Side-chain replacements in a minibinder against a bacterial DGC domain-containing protein

The starting design was an 81-residue helical minibinder that lay with its second helix across the target, a bacterial DGC domain-containing protein.

Target sequence: MKLGILPCQGACNVGNMTSKVALKYVDNEKINMVCALGLPLGIEKIIDMAKQNDKFIALNGCPMKCSSKALDKVGITGYEEIVLTSDFGIEKKQKLQ

Starting binder sequence: GPVRLTREERREIRRMRRRARRARGDAGELEALRLIIHMAIRLEQSPDRGRRRDIRRGLRAIARDPELSPEARRQFAAAAQ

Structure prediction before any mutation:
């Protein structure tokens, strides 16, 4: 079984944190980091690869929930939603950390 | 506040650990990976050495859990490094 992880990869501190956490696990053969832009852009190869995962984690930095919205847009449901600001109390700061 | 894992954080980790133990086969391994990701987020957010040590200690303890698969235990051990 395969786990998809979609970090929002945003420019702010919490967005960068979603990327850093996801990147720690790219060498795990059961974890697939999904391209954040490919889903909203409708790139069929990326959507098809994303749908091969059995479960998903939508790793959002802030309440905009861009990762969750991207999964919703392509019909991927039942994912675990994580929002770093609300779930971990992390303060959002602009891109300079 | 304390530099270690809070009481609430410990309760959440215990709940997720129980979920990983109860699930069988590949589902159990995926639940273990979800828990590892949640603990990794706490490591990344925490510059404090005491809190980081506490989180790594928790990962190592889970790596010795006989109710988890050998593969899950290896994943927790790797995450603790």
């Amino acid at each position: 079984m395969k786990l998809g992880i979609l970090p929002c990869q945003g420019a702010c501190n919490v967005g960068n944190m979603t990327s850093k956490v996801a990147l720690k696990y790219v060498d795990n053969e059961k974890i697939n980091m999904v391209c954040a832009l490919g889903l909203p852009l409708g790139i069929e190869k990326i959507i098809d690869m994303a749908k091969q995962n059995d479960k998903f984690i939508a790793l959002n930095g802030c309440p905009m929930k861009c990762s969750s919205k991207a999964l919703d847009k392509v019909g991927i449901t039942g994912y675990e939603e994580i929002v770093l600001t609300s779930d971990f109390g992390i303060e959002k700061k602009q891109k300079l950390q | 506040g304390p530099v270690r894992l809070t009481r609430e954080e410990r309760r959440e980790i215990r709940r997720m650990r129980r979920r990983a133990r109860r699930a069988r086969g590949d589902a159990g391994e995926l639940e273990a990976l979800r828990l590892i990701i949640h603990m990794a987020i706490r490591l990344e957010q925490s510059p404090d050495r005491g809190r980081r040590r506490d989180i790594r200690r928790g990962l190592r303890a889970i790596a010795r859990d006989p109710e988890l698969s050998p593969e899950a235990r290896r994943q927790f051990a790797a995450a603790a490094q």

At one end of that helix, binder Asp26 and Leu30 met the target's N-terminus. In the middle, binder Leu33 rested on target Ile31, Arg34 formed a salt bridge with target Glu80, and Ile36, Ile37 and Ala40 gathered around target Tyr25. Farther along, binder His38, Ile41 and Arg42 lay against target Phe88, while Glu44 and Gln45 reached target Met17.

All structures and outcomes here were computed by a structural model and remain unverified by measurement. Each step made replacements in the parent, meaning the best design up to that point, and was compared with it.

The first step changed binder Ala40 to Ile, where the alanine had packed against target Tyr25. With this replacement, predicted binding weakened. The model could no longer place the binder reliably, so there were no new contacts to read. A bulky, beta-branched side chain probably fitted poorly where a methyl group had sat close to the target helix.

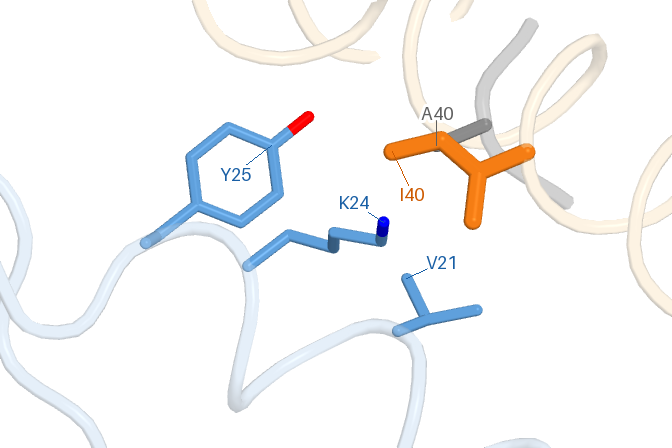
Binder Ala40 to Ile near target Val21, Lys24 and Tyr25, with the old side chain gray, the new one orange and target residues blue. These views use one predicted model apiece and draw its polar contacts as dashes; some don't hold up in repeat predictions, and the text doesn't count them.

Step two combined Ala40 to Ile, again beside target Tyr25, with Pro2 to Arg, at a binder loop position with no lasting target contact. Per the model, binding moved downward from the parent, and the pose was again uncertain. The isoleucine had done this alone, so the arginine evidently offered no rescue.

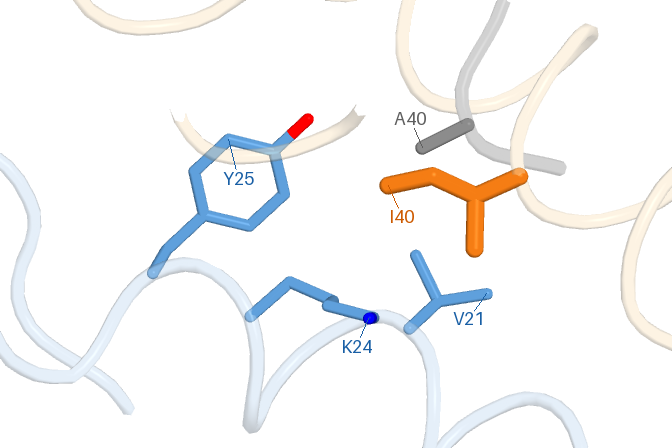
Binder Ala40 to Ile with target Val21, Lys24 and Tyr25.

Step three changed binder Arg42 to Ala and Glu71 to Arg. The arginine had leaned on target Phe88, and the glutamate, on the fourth helix, had grazed target Lys30. Predicted affinity went down, and no dependable arrangement emerged. Putting a positive charge near a lysine may have hurt, as may shortening residue 42, but the two effects could not be separated.

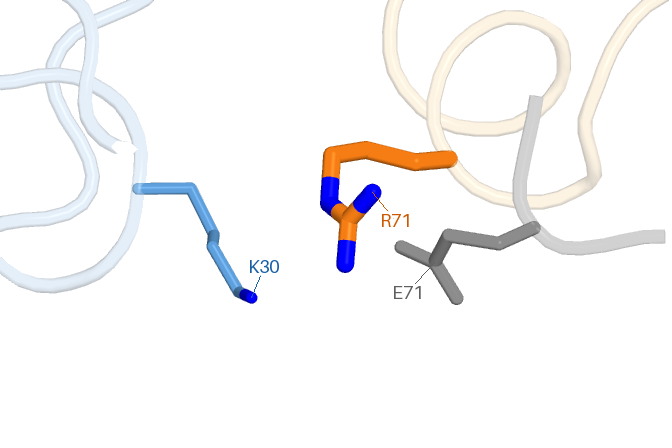
Binder Glu71 to Arg with target Lys30.

Step four changed binder Arg19 to Phe, away from the interface, and Leu30 to Val, where the leucine had covered target Met1 and Leu3. With this pair, modelled binding held about steady. Phe19 made no regular contact, and Val30 kept target Met1 while trading Leu3 for Lys55. Binder Ala78 picked up target Tyr25 as Ile36 lost it, and binder Gln81 gained a backbone hydrogen bond with target Lys24. The gains and losses seem to have cancelled, and the parent was retained.

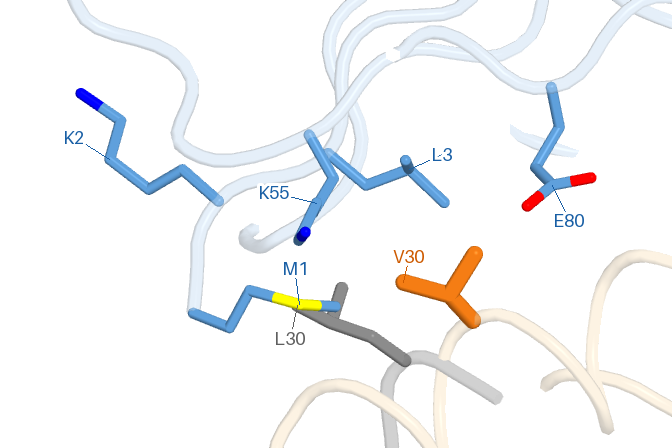
Binder Leu30 to Val with target Met1, Lys2, Leu3, Lys55 and Glu80.

Step five changed binder Ile37 to Val, at another position packed against target Tyr25. In the model, binding fell below the parent's, and the binder had no well-defined seat. Valine keeps the branching and lacks just one carbon, which suggests that isoleucine's full reach was needed to fill the hydrophobic space beside the ring.

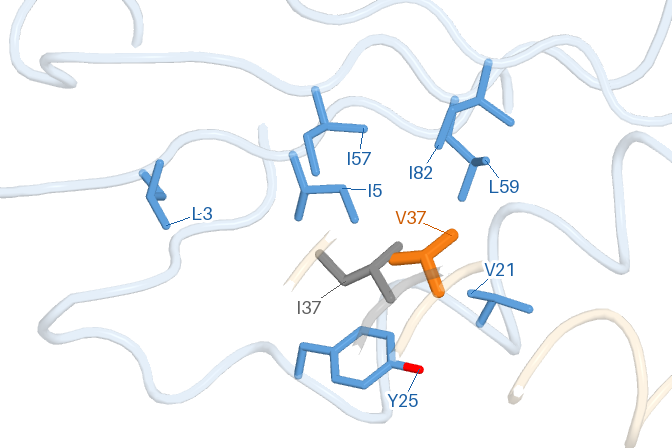
Binder Ile37 to Val with target Leu3, Ile5, Val21, Tyr25, Ile57, Leu59 and Ile82.

Step six changed binder Glu44 to Asp. The glutamate had lain along target Met17 and Lys20 and formed a salt bridge with the lysine. Predicted affinity dropped, leaving the placement unresolved. Aspartate keeps the charge, but it is shorter and less favorable in a helix, so charge alone was apparently not enough.

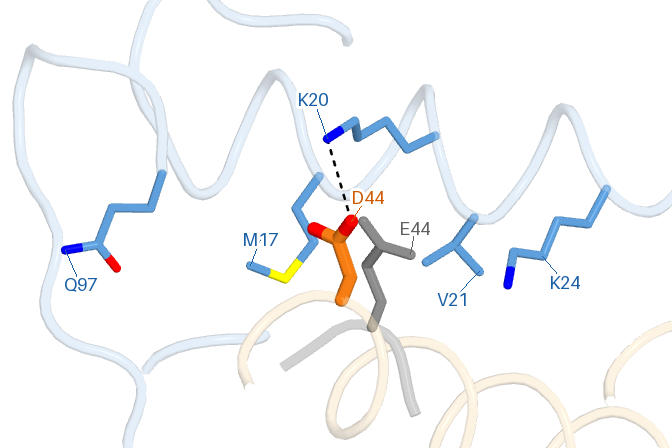
Binder Glu44 to Asp with target Met17, Lys20, Val21, Lys24 and Gln97.

Step seven changed binder Glu44 to Gln, keeping the length that had reached target Met17 and Lys20 but removing the charge. With glutamine, computed binding weakened, and the complex could not be modelled with confidence. Taken with the aspartate result, this implied that the position needed both reach and a negative charge.

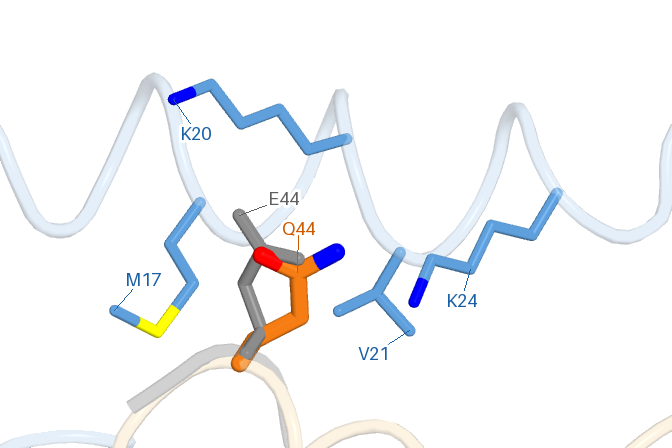
Binder Glu44 to Gln, laid onto the parent's pose, with target Met17, Lys20, Val21 and Lys24.

Step eight changed binder Asp26 to Leu and Ile41 to Leu. The aspartate had touched target Met1 and hydrogen-bonded to its backbone, while the isoleucine had nestled among target Val21, Leu84 and Phe88. Per the model, binding moved downward, with no trustworthy pose. Leucine's different branching may have suited that hydrophobic patch less well, or residue 26 may have needed to stay polar; neither replacement was tested alone.

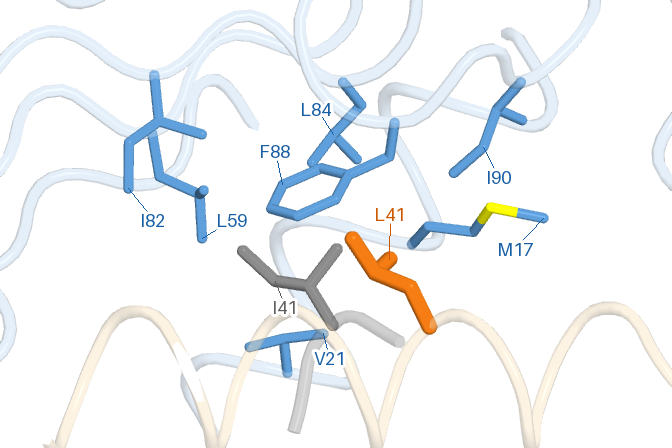
Binder Ile41 to Leu with target Met17, Val21, Leu59, Ile82, Leu84, Phe88 and Ile90.

Step nine changed binder Glu29 to Asp, which involved no persistent target contact, and Glu44 to Arg, opposite target Met17 and Lys20. Predicted affinity for this variant went down, and its docking was uncertain. Repulsion between arginine and the lysine would fit the other results at position 44, although Asp29 could have contributed.

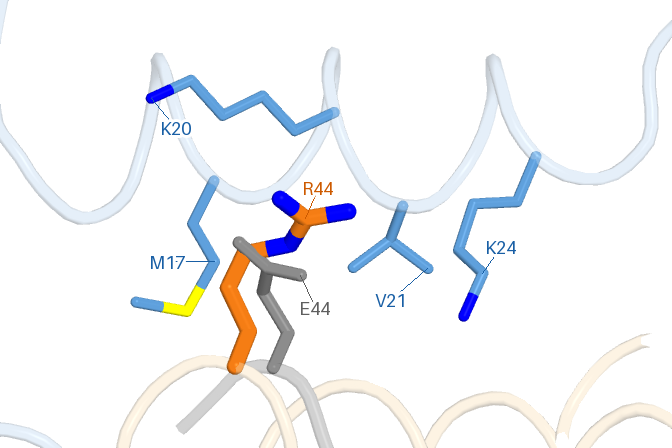
Binder Glu44 to Arg with target Met17, Lys20, Val21 and Lys24.

Step ten changed binder Ala40 to Pro, at the contact with target Tyr25. With proline, expected binding weakened, and the binder found no settled position. Proline lacks the amide hydrogen that a helix relies on and probably distorted this one. Like isoleucine, it pointed to a need for something small and helix-compatible here.

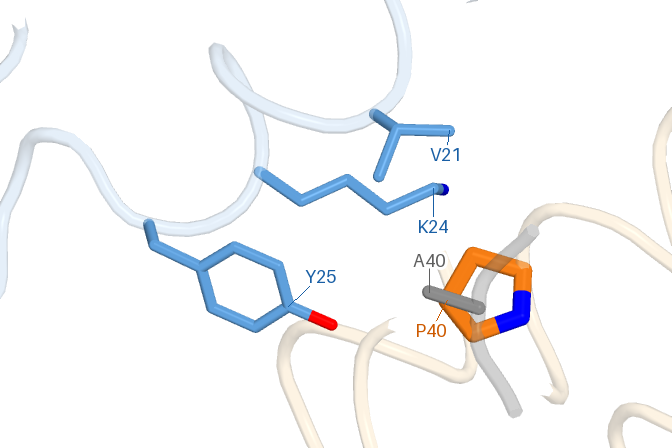
Binder Ala40 to Pro with target Val21, Lys24 and Tyr25.

Step eleven changed binder Arg42 to Met, beside target Phe88, and Gln75 to Leu, where the glutamine had brushed target Asn28. Modelled binding slipped below the parent's, without a credible pose. Leucine would be a poor partner for a polar asparagine, but the result did not show which replacement was responsible.

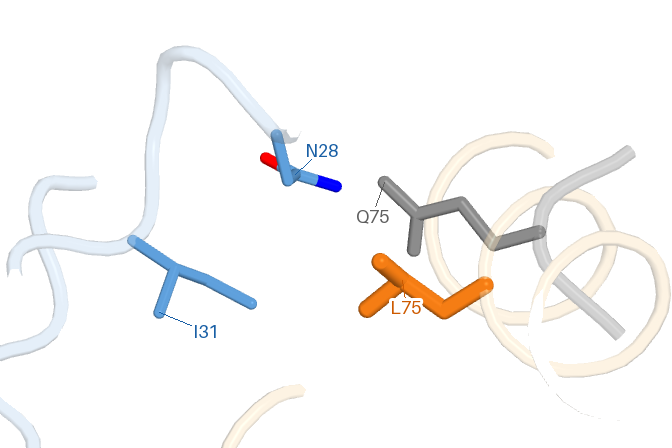
Binder Gln75 to Leu with target Asn28 and Ile31.

Step twelve changed binder Asp26 to Ser, at the residue hydrogen-bonded to the backbone of target Met1. Predicted affinity went up sharply, and this variant became the parent. Ser26 still touched target Met1 but without the hydrogen bond, and binder Leu30 gained target Lys55. A small, neutral, polar residue may have let this end of the helix settle more comfortably, though the contacts hardly explain so large a gain.

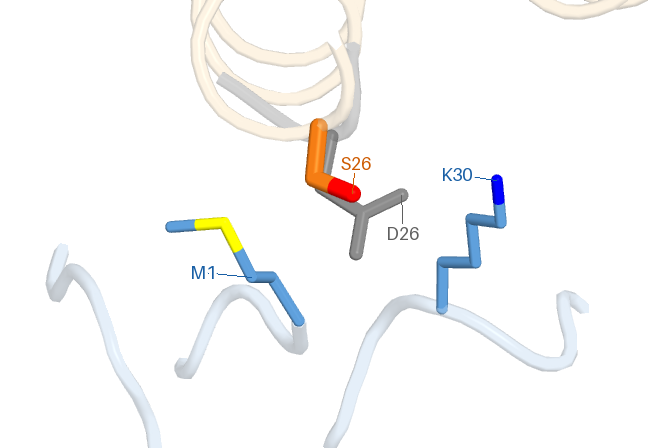
Binder Asp26 to Ser with target Met1 and Lys30.

Step thirteen changed binder Arg42 to Met and Gln45 to Met. In the new parent, the arginine lay on target Phe88, while the glutamine hydrogen-bonded to that residue's backbone and touched target Ile90. With the two methionines, predicted binding improved, and both were carried forward. Met42 had no regular partner, whereas Met45 packed against both target Phe88 and Ile90. Elsewhere, binder Ile36 lost its packing on target Tyr25, and binder Glu71 came near the like-charged target Asp27. A flexible nonpolar side chain at 45 plausibly suited this greasy corner, but the gain belonged to the pair.

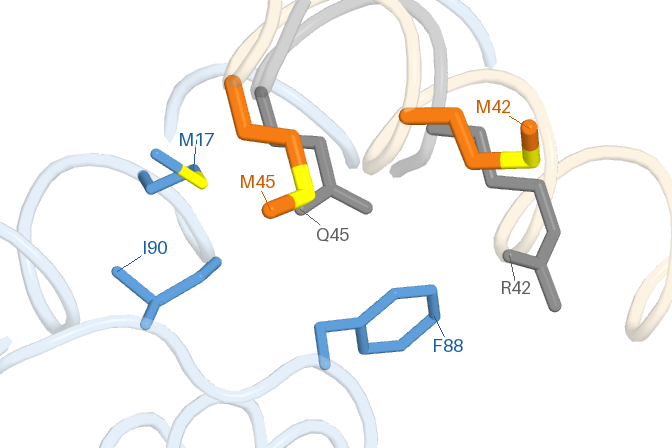
Binder Gln45 to Met and Arg42 to Met with target Met17, Phe88 and Ile90.

Step fourteen changed binder Ile36 to Ser, where the isoleucine by then only skimmed target Tyr25. Per the model, binding moved upward, and the serine joined the parent. Ser36 hydrogen-bonded to the tyrosine, and binder Leu33 gained target Leu3, Ile5 and Tyr25 while leaving Val26. Binder Ala40 and Leu43 came off the tyrosine. Exchanging underused bulk for a hydroxyl probably gave the tyrosine a polar partner and let Leu33 sit deeper.

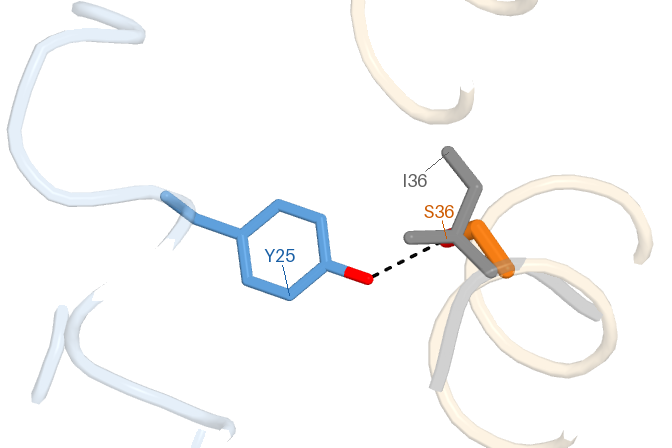
Binder Ile36 to Ser with target Tyr25.

Step fifteen changed binder Ile41 to Lys and Glu71 to Lys. The isoleucine had packed against target Leu84 and Phe88, while the glutamate had hydrogen-bonded to target Asn28 and rested on Lys30. Predicted affinity fell steeply, and the model lost any clear pose. One lysine would put charge into a hydrophobic patch and the other would face a like charge, so either or both could have been costly.

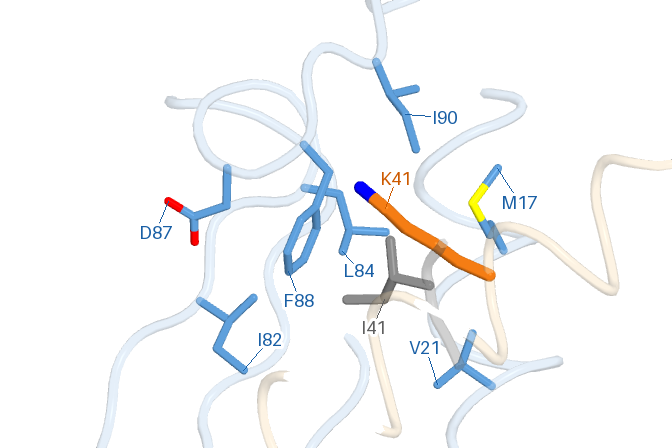
Binder Ile41 to Lys with target Met17, Val21, Ile82, Leu84, Asp87, Phe88 and Ile90.

Step sixteen changed binder His38 to Phe and Arg74 to Ser. The histidine had packed on target Phe88, and the arginine had lightly touched target Asn28. With these replacements, computed binding weakened. Phe38 kept the contact with target Phe88, and Ser74 hydrogen-bonded to target Asn28, but binder Glu71 lost its own bond to that asparagine. This looked like an even exchange, and the contacts did not clearly explain the decline.

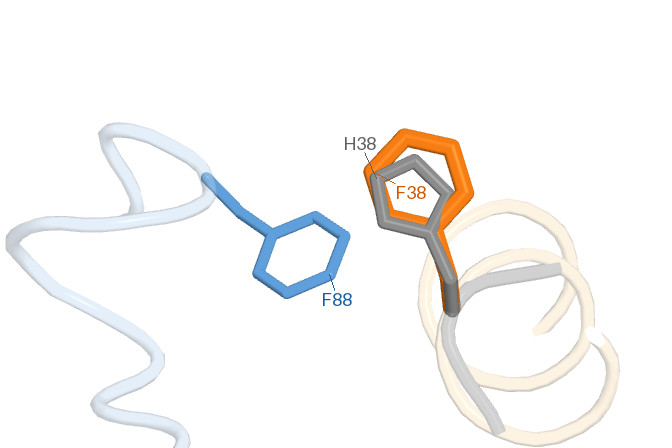
Binder His38 to Phe with target Phe88.

The best design was therefore the one from step fourteen, carrying Asp26 to Ser, Ile36 to Ser, Arg42 to Met and Gln45 to Met. It was predicted to bind far better than the start, with a confidently modelled interface.

Final binder sequence: GPVRLTREERREIRRMRRRARRARGSAGELEALRLSIHMAIMLEMSPDRGRRRDIRRGLRAIARDPELSPEARRQFAAAAQ

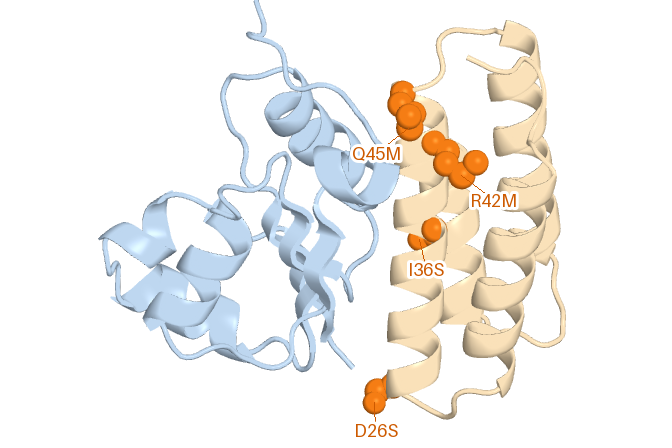
The whole final complex, with the target pale blue, the binder pale orange and the side chains that differ from the start as orange spheres.

For this target, the predictions favored a helix with a closely fitted hydrophobic face. Binder Leu30 and Leu33 covered the strand residues around target Leu3 and Ile57, Ile37 lay against target Val21, Tyr25 and Ile57, and Ile41 met target Leu84 and Phe88. Binder His38 and Met45 also flanked target Phe88, with Met45 favored in combination with Met42. Small residues were preferred in between and at the edge: serine at binder 26 by target Met1, serine at 36 to bond with target Tyr25, and alanine at 40 against the target helix.

Around that face, the model favored glutamate at binder 44 beside target Lys20, although the final pose showed packing there without the original salt bridge. Binder Arg34, never varied, still paired with target Glu80, and Glu71 sat by target Asn28 and Lys30. The predictions argued against isoleucine or proline at binder 40, shortening Ile37, and shortening or neutralizing Glu44. With less certainty, since these came only in paired replacements, they also disfavored leucine or lysine at 41 and positive charge at 44 or 71.